This site on the RGS domain of human mitochondrial A-kinase anchor protein 10 posed a mixed chemical problem. Greasy side chains lay among acidic residues and exposed loop backbone, so a binder had to cover hydrophobic surface without leaving nearby polar groups short of partners.

Target sequence: YLADILFCESALFYFSEYMEKEDAVNILQFWLAADNFQSQLAAKKGQYDGQEAQNDAMILYDKYFSLQATHPLGFDDVVRLEIESNICREGGPLPNCFTTPLRQAWTTMEKVFLPGFLSSNLYYKYL

Starting nanobody: EVQLVESGGGLVQPGGSLRLSCAASGFTSSIKLMGWFRQAPGQEREFVALIYWSTDYSDYSDSARGRFTISRDNAKNTVYLQMNSLKPEDTGVYFCAAARGYFNRDASGYSYWGQGTQVTVSS

Here is the predicted structure of the unmutated complex.
């Protein structure tokens, strides 16, 4: 279901329009950015510059997690502190550093927004 | 400025019902969901229910599921909590809360809070 949409470029285009209509596109944009960061880091199989990875992860942190975040999604303090710890670890972030918030974003899109999308005119346009 | 005012609390016998209301003023399009929390004496605030403002999705704590119903009236900027089959352990101060984020079974995700309304379930 949700995987069929997020991993299909044409379906994702229409789902993104739906999420903008619902004033919730920031959840989708976070998921895409964090999943991409993790996938790119995992593809390097441990052969990456830890400081560079930390700098890249801090961009996501400042955007979505910081107490002064520009695009806050409502992550709680436990999650925010976990992400701080994962980013600032010795040697830099691991490819799983955003797993907890990625799971939360996925679950929210799947449970809260996907049903409305599947019954929407935007979904019918995709088909 | 978002302001939340709860009403409808009171004293009720076990098995009884109450309907709480939460009237929002200064409501903005940035509010994504509303929630109800409760706090018994000597305990932390406990999640009870939430409802998304733009979808039909709602969710409940295990203790509330099946007995409580959250609903909304967007024209009045009001959220309701219908509480049925009340038990003494439901006693506490019930708070309405509003969040700009999306991941909010936890109180820390809510930016705006009402002052609370007392619910007492006692024979």
């Amino acid at each position: 279901y949700l995987a069929d949409i997020l991993f299909c470029e044409s379906a994702l285009f229409y789902f993104s329009e739906y999420m903008e209509k619902e004033d919730a596109v920031n959840i989708l944009q976070f998921w895409l950015a964090a999943d991409n960061f993790q996938s790119q880091l995992a593809a390097k199989k441990g052969q990456y510059d830890g400081q560079e990875a930390q700098n890249d992860a801090m961009i996501l942190y400042d955007k979505y997690f910081s107490l002064q975040a520009t695009h806050p999604l409502g992550f709680d303090d436990v999650v925010r502190l976990e992400i701080e710890s994962n980013i600032c670890r010795e040697g830099g972030p691991l490819p799983n550093c955003f797993t907890t918030p990625l799971r939360q974003a996925w679950t929210t899109m799947e449970k809260v927004f996907l049903p409305g999308f599947l019954s929407s005119n935007l979904y019918y346009k995709y088909l | 400025e978002v302001q939340l005012v709860e009403s409808g609390g009171g004293l009720v016998q076990p098995g009884g019902s109450l309907r709480l209301s939460c009237a929002a003023s200064g409501f903005t399009s940035s509010i994504k969901l509303m929630g109800w929390f409760r706090q018994a004496p000597g305990q932390e605030r406990e999640f009870v229910a939430l409802i998304y403002w733009s979808t039909d999705y709602s969710d409940y704590s295990d203790s509330a599921r099946g007995r409580f119903t959250i609903s909304r009236d967007n024209a009045k900027n009001t959220v309701y909590l219908q509480m049925n089959s009340l038990k003494p352990e439901d006693t506490g101060v019930y708070f309405c809360a509003a969040a700009r984020g999306y991941f909010n079974r936890d109180a820390s995700g809510y930016s705006y809070w009402g002052q609370g309304t007392q619910v007492t379930v006692s024979s």

All structures and outcomes here were computed, with a focus on the binding interface, rather than measured. Numbering is sequential along each chain, not by an antibody scheme.

## Step 1: Three CDR3 positions

The first step changed phenylalanine 103 to isoleucine, arginine 105 to phenylalanine and serine 108 to asparagine. Phe103 had rested against target Leu73, Phe75, Gln104, Ala105 and Thr108. Arg105 had no lasting contact, and Ser108 grazed target Asp76 and Asp77.

The predicted result was roughly equivalent to the parent sequence, which was kept. The variant could not be placed confidently, leaving no contacts to explain this.

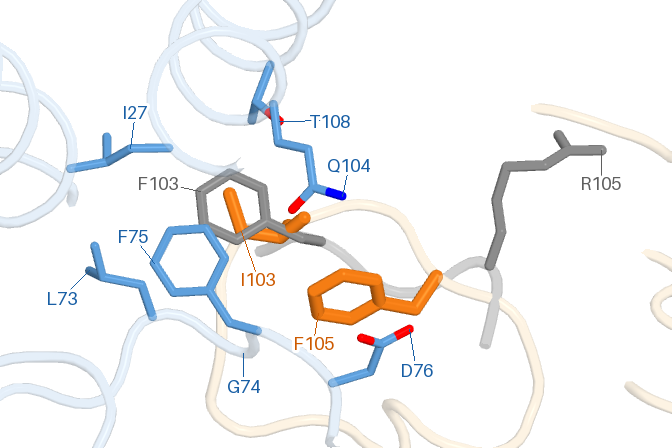
Phenylalanine 103 to isoleucine and arginine 105 to phenylalanine, with old side chains gray, new ones orange, and target residues including Leu73 and Phe75 blue. The close-ups each come from a single predicted structure, whose polar contacts are dashed; the text counts only contacts that most of the models share.

## Step 2: The aromatic pair

This step combined tyrosine 102 to aspartate, phenylalanine 103 to isoleucine and aspartate 106 to serine. Beside Phe103, Tyr102 had touched target Ala24, Ile27 and Leu73 and hydrogen-bonded to the backbones of Asp23 and Leu73. Asp106 lay against the target's similarly charged Asp76.

The variant was predicted to perform on par with the parent sequence and was not adopted. Its pose was too uncertain to interpret.

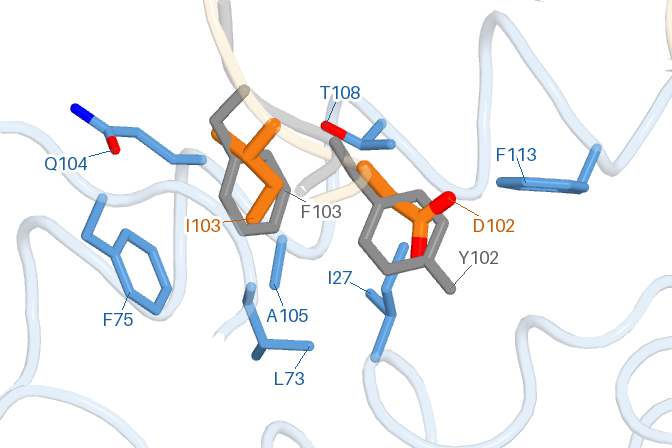
Tyrosine 102 to aspartate and phenylalanine 103 to isoleucine, with target Ile27, Leu73 and Phe75.

## Step 3: Across two loops

Next came threonine 55 to glutamine, phenylalanine 103 to isoleucine and glycine 109 to threonine. Thr55 in CDR2 had touched target Phe113, Phe103 covered the patch around target Phe75, and Gly109 had no regular partner.

Modeling suggested a large gain in affinity, and this became the parent sequence. Gln55 hydrogen-bonded to target Glu22 and contacted Val112 and Phe113. Ile103 met target Ile27, Phe75 and Gln104 and paired its backbone with that of Leu73, while Thr109 reached target Asp76. Ile103 had appeared twice without benefit, so the combination probably mattered.

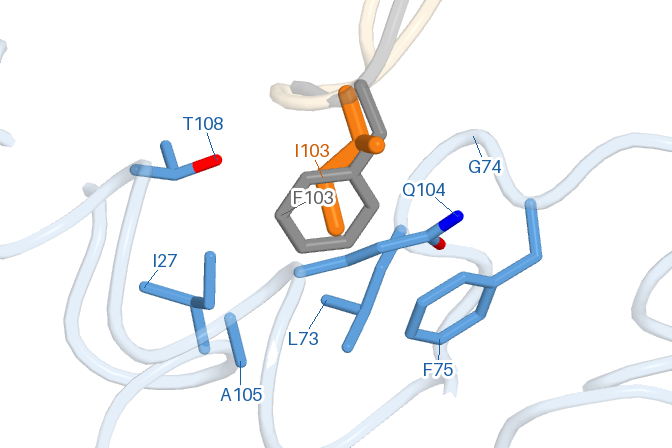
Phenylalanine 103 to isoleucine, with target Ile27, Leu73, Phe75 and Gln104.

## Step 4: CDR2 tyrosines and a glycine

The mutations were tyrosine 52 to valine, tyrosine 57 to tryptophan and glycine 101 to tyrosine. Both original tyrosines had leaned on target Val112, with Tyr57 also on Lys111. Gly101 brushed target Leu73 and Gly74.

Had the binder taken these on, the expected result would have been weaker binding, so they were dropped. Val52 and Trp57 kept their partners, Trp57 bonded to the backbone of target Lys111, and Tyr101 covered target Pro72 through Gly74. Hydrogen bonds from the binder's Tyr102 rearranged, but the contacts offered no clear explanation.

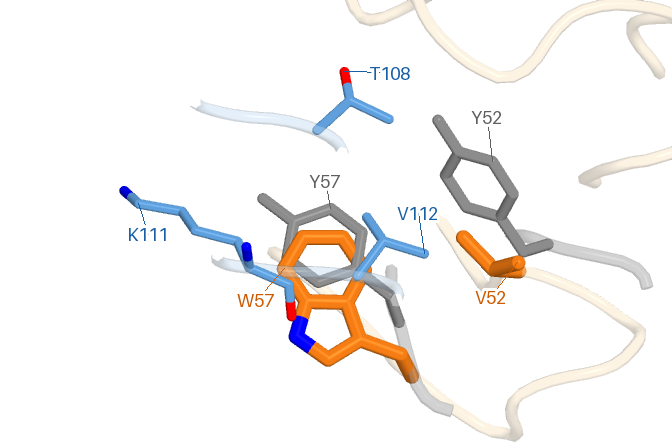
Tyrosine 52 to valine and tyrosine 57 to tryptophan, with target Lys111 and Val112.

## Step 5: CDR2 serines and a glycine

This step tried serine 54 to lysine, serine 58 to threonine and glycine 101 to leucine. Ser54 had skimmed target Glu22, Ser58 lacked a steady partner, and Gly101 only just reached the target loop.

The set was computed to be about neutral for binding and was left behind. Leu101 covered target Pro72, Leu73 and Gly74. The binder's Tyr102 traded its bonds to target Asp23 and Leu73 for the Glu22 backbone, so gains and losses may have balanced.

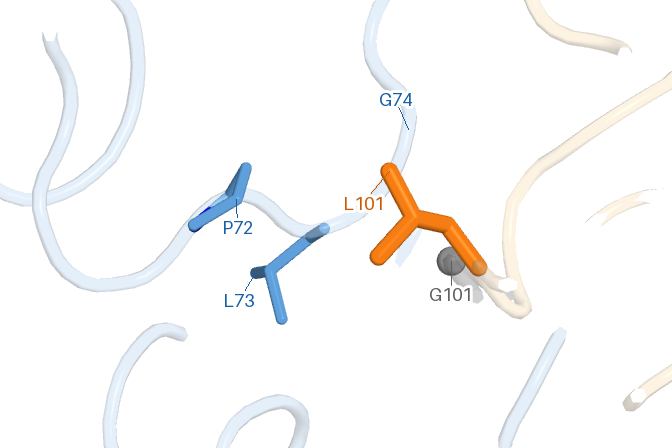
Glycine 101 to leucine, with target Pro72, Leu73 and Gly74.

## Step 6: Three polar residues

Glutamine 55 to valine came with arginine 105 to leucine and aspartate 106 to serine. Gln55 had bridged target Glu22, Val112 and Phe113. Arg105 was unengaged, and Asp106 now only grazed target Asp76.

Set against the parent sequence, the prediction read about even, and the parent stayed. Val55 touched target Glu22 and Phe113 without a hydrogen bond. New bonds from the binder's Lys32 and Ser54 to the target backbone may have compensated.

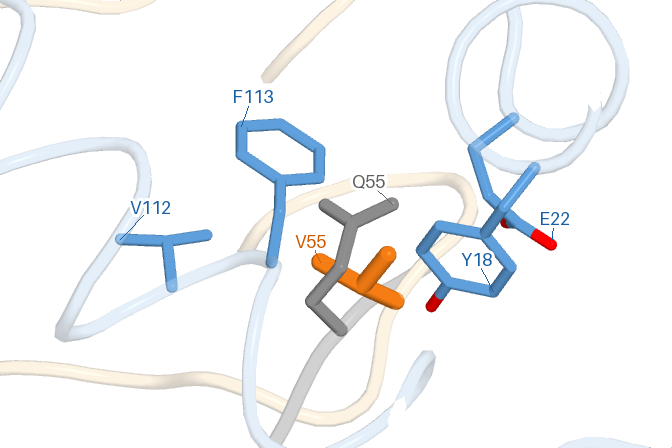
Glutamine 55 to valine, with target Glu22, Val112 and Phe113.

## Step 7: A proline and two leucines

The changes were serine 29 to proline, tyrosine 102 to leucine and threonine 109 to leucine. Ser29 in CDR1 had brushed target Asp23, and Thr109 touched target Asp76. Tyr102 bonded to target backbone while lying against Ala24, Ile27, Leu73 and Phe113.

The variant performed worse than the parent sequence in the prediction and was discarded. The pose shifted, and although Leu109 spread along the target loop, Leu102 touched only target Leu73 and Phe75. Losing tyrosine's ring and hydroxyl plausibly removed an anchor.

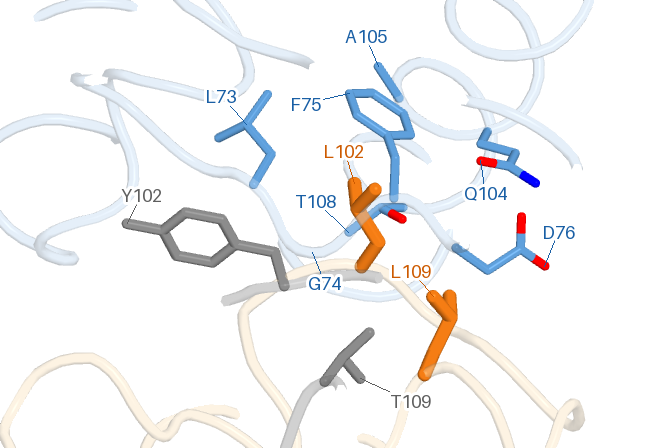
Tyrosine 102 to leucine and threonine 109 to leucine, with target Leu73 through Asp76.

## Step 8: Around the rim

This step made leucine 33 to isoleucine, alanine 99 to lysine and aspartate 106 to serine. Only Asp106 had even a light contact, with target Asp76.

Modeling indicated that the binder gained affinity, making this the new parent sequence. Ser106 settled against target Asp76, Lys99 skimmed target Gly74, and Ile33 stayed unengaged. Less negative charge near an acidic loop probably helped, although Ser106 had brought no net gain in other combinations.

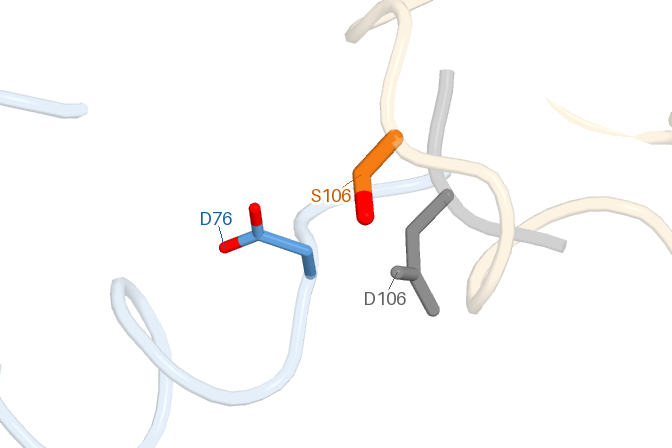
Aspartate 106 to serine, with target Asp76.

## Step 9: A tryptophan and two reversions

Tryptophan 53 to leucine joined glutamine 55 to threonine and serine 106 to aspartate. Trp53 had no persistent contact, Gln55 bonded to target Glu22, and Ser106 rested on target Asp76.

Adopting these would have meant a large predicted loss of binding, so the parent sequence stood. Thr55 lacked the hydrogen bond and the contact with target Val112, while Asp106 put negative charge beside target Asp76. Repulsion likely contributed, and Trp53 may have supported CDR2 from within.

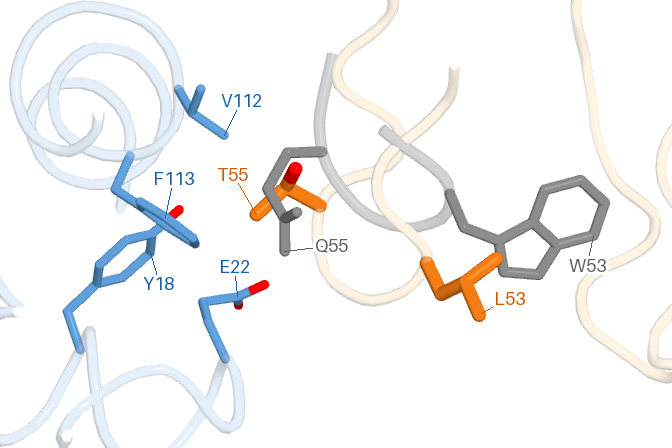
Glutamine 55 to threonine and tryptophan 53 to leucine, with target Glu22, Val112 and Phe113.

## Step 10: Moving a glycine

Within CDR3, this step changed glycine 101 to leucine, asparagine 104 to glycine and serine 108 to aspartate. Gly101 had grazed target Leu73 and Gly74. Asn104 hydrogen-bonded to target Asp76, which Ser108 barely reached.

The combination was predicted to be strongly favorable and became the parent sequence. Leu101 covered target Pro72 through Gly74. Target Asp76 now accepted hydrogen bonds from the binder's Arg105 backbone and from both the backbone and side chain of Ser106. Glycine may have let the loop turn its amides toward that carboxylate. The gain came despite Asp108 approaching target Asp77.

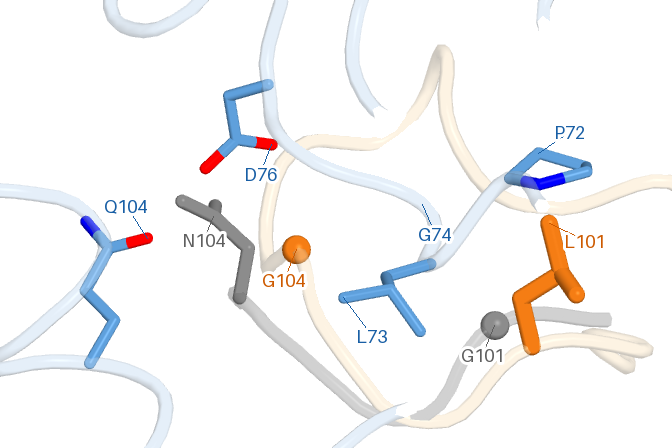
Glycine 101 to leucine and asparagine 104 to glycine, with target Pro72, Leu73, Gly74 and Asp76.

## Step 11: One change per loop

The mutations were isoleucine 31 to leucine, aspartate 56 to glycine and serine 111 to aspartate. None of these positions had held a steady contact.

The variant's computed performance was on par with the parent sequence, which remained. The new residues also stayed off the target, probably explaining the tie.

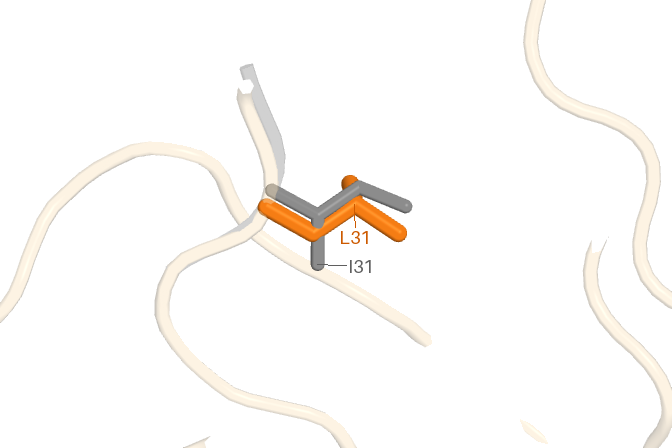
Isoleucine 31 to leucine, with no target residue close enough to draw.

## Step 12: A lysine and two tyrosines

This step tried lysine 32 to histidine, tyrosine 52 to glutamate and tyrosine 102 to methionine. Lys32 had formed a salt bridge with target Asp23, and Tyr52 touched target Val112. Tyr102 bonded to the target's Glu22 backbone amid Ala24, Ile27 and Phe113.

Modeling suggested a steep loss of affinity, and the variant was dropped. No reliable pose emerged, so blaming the removal of positive charge and aromatic rings remained a guess.

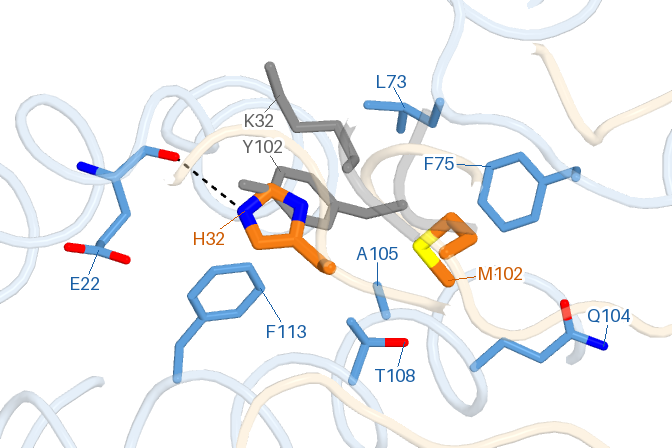
Tyrosine 102 to methionine and lysine 32 to histidine, with target Glu22, Leu73 and Phe113.

## Step 13: Proline, glycine and phenylalanine

Next were glutamine 55 to proline, leucine 101 to glycine and arginine 105 to phenylalanine. The old residues had engaged target Glu22, the Pro72 to Gly74 stretch and Asp76, respectively.

With these mutations, predicted binding would have been far weaker, so they were rejected. Pro55 kept its hydrophobic contacts but not the hydrogen bond, Gly101 scarcely touched the loop, and Phe105 lost the backbone bond to target Asp76. These losses probably added up.

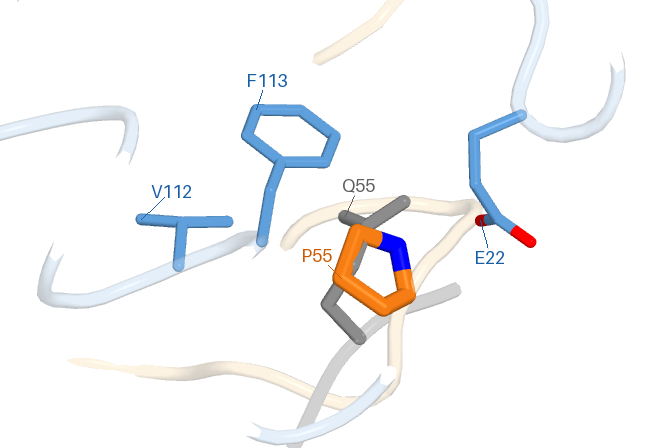
Glutamine 55 to proline, with target Glu22, Val112 and Phe113.

## Step 14: Moving a positive charge

Lysine 32 to threonine accompanied glutamine 55 to asparagine and threonine 109 to arginine. Their target partners had been Asp23, Glu22 and Asp76, respectively.

The set was computed to be strongly unfavorable and was not kept. Threonine could not supply the salt bridge, but without a trustworthy pose the cause stayed open.

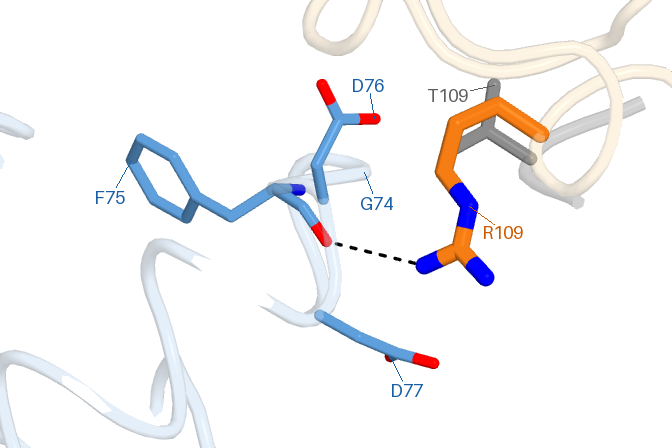
Threonine 109 to arginine, with target Gly74 through Asp77.

## Step 15: Two rings and a lysine

This step changed glutamine 55 to tryptophan, tyrosine 102 to histidine and threonine 109 to lysine. Gln55 and Tyr102 had both bonded to target Glu22, and Thr109 touched target Asp76.

Compared with the parent sequence, the prediction was far worse, and the parent stayed. Trp55 still bonded to target Glu22, and Lys109 gained a salt bridge with target Asp77. His102 kept tyrosine's packing partners but lost its bond to the target backbone, a plausible though unisolated cause.

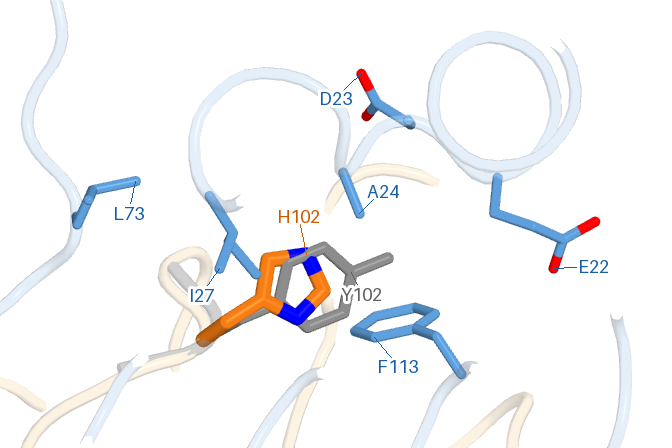
Tyrosine 102 to histidine, with target Glu22, Ala24, Ile27 and Phe113.

## Step 16: Charge, ring and glycine

The mutations were lysine 32 to asparagine, tyrosine 52 to isoleucine and glycine 104 to histidine. Lys32 had paired with target Asp23, Tyr52 leaned on target Val112, and Gly104 brushed target Gly74 and Asp76.

The computed verdict was much weaker binding than the parent sequence, with no dependable pose. Losing the salt bridge or glycine's flexibility could have been responsible.

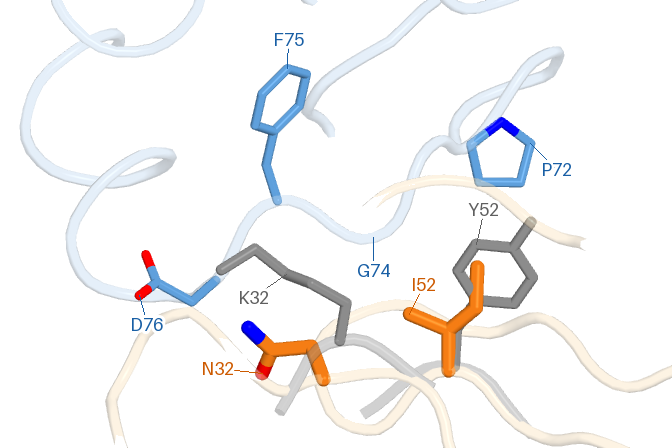
Tyrosine 52 to isoleucine and lysine 32 to asparagine, with the old binder laid onto the new pose beside target Pro72, Gly74, Phe75 and Asp76.

## What this target wanted

The best design carried the mutations from steps 3, 8 and 10. It had a confidently modeled interface and was predicted to bind far better than the start.

Final sequence: EVQLVESGGGLVQPGGSLRLSCAASGFTSSIKIMGWFRQAPGQEREFVALIYWSQDYSDYSDSARGRFTISRDNAKNTVYLQMNSLKPEDTGVYFCAAKRLYIGRSADTYSYWGQGTQVTVSS

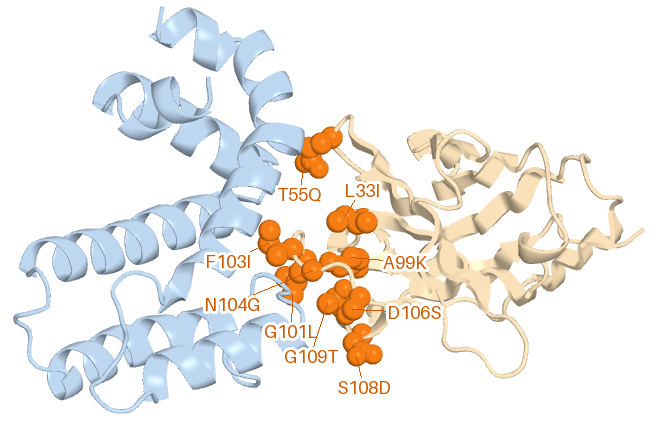
The final complex, with the target pale blue, the binder pale orange and side chains that differ from the start as orange spheres.

The predictions favored a hydrophobic center in CDR3: leucine at 101 over target Pro72 through Gly74, tyrosine at 102 against target Ala24, Ile27 and Phe113 with a bond to the Glu22 backbone, and isoleucine at 103 against target Leu73, Phe75 and Thr108. Around target Asp76, they favored a loop with glycine at 104, serine at 106 and threonine at 109.

Elsewhere, they favored lysine at 32 opposite target Asp23, tyrosines at 52 and 57 on target Val112, and glutamine at 55 spanning target Glu22 and Phe113, though valine was tolerated there in one combination. Because mutations came in groups, each preference was an inference. The predictions argued most against removing the charge at 32, replacing tyrosine at 102, or returning an acid to 106.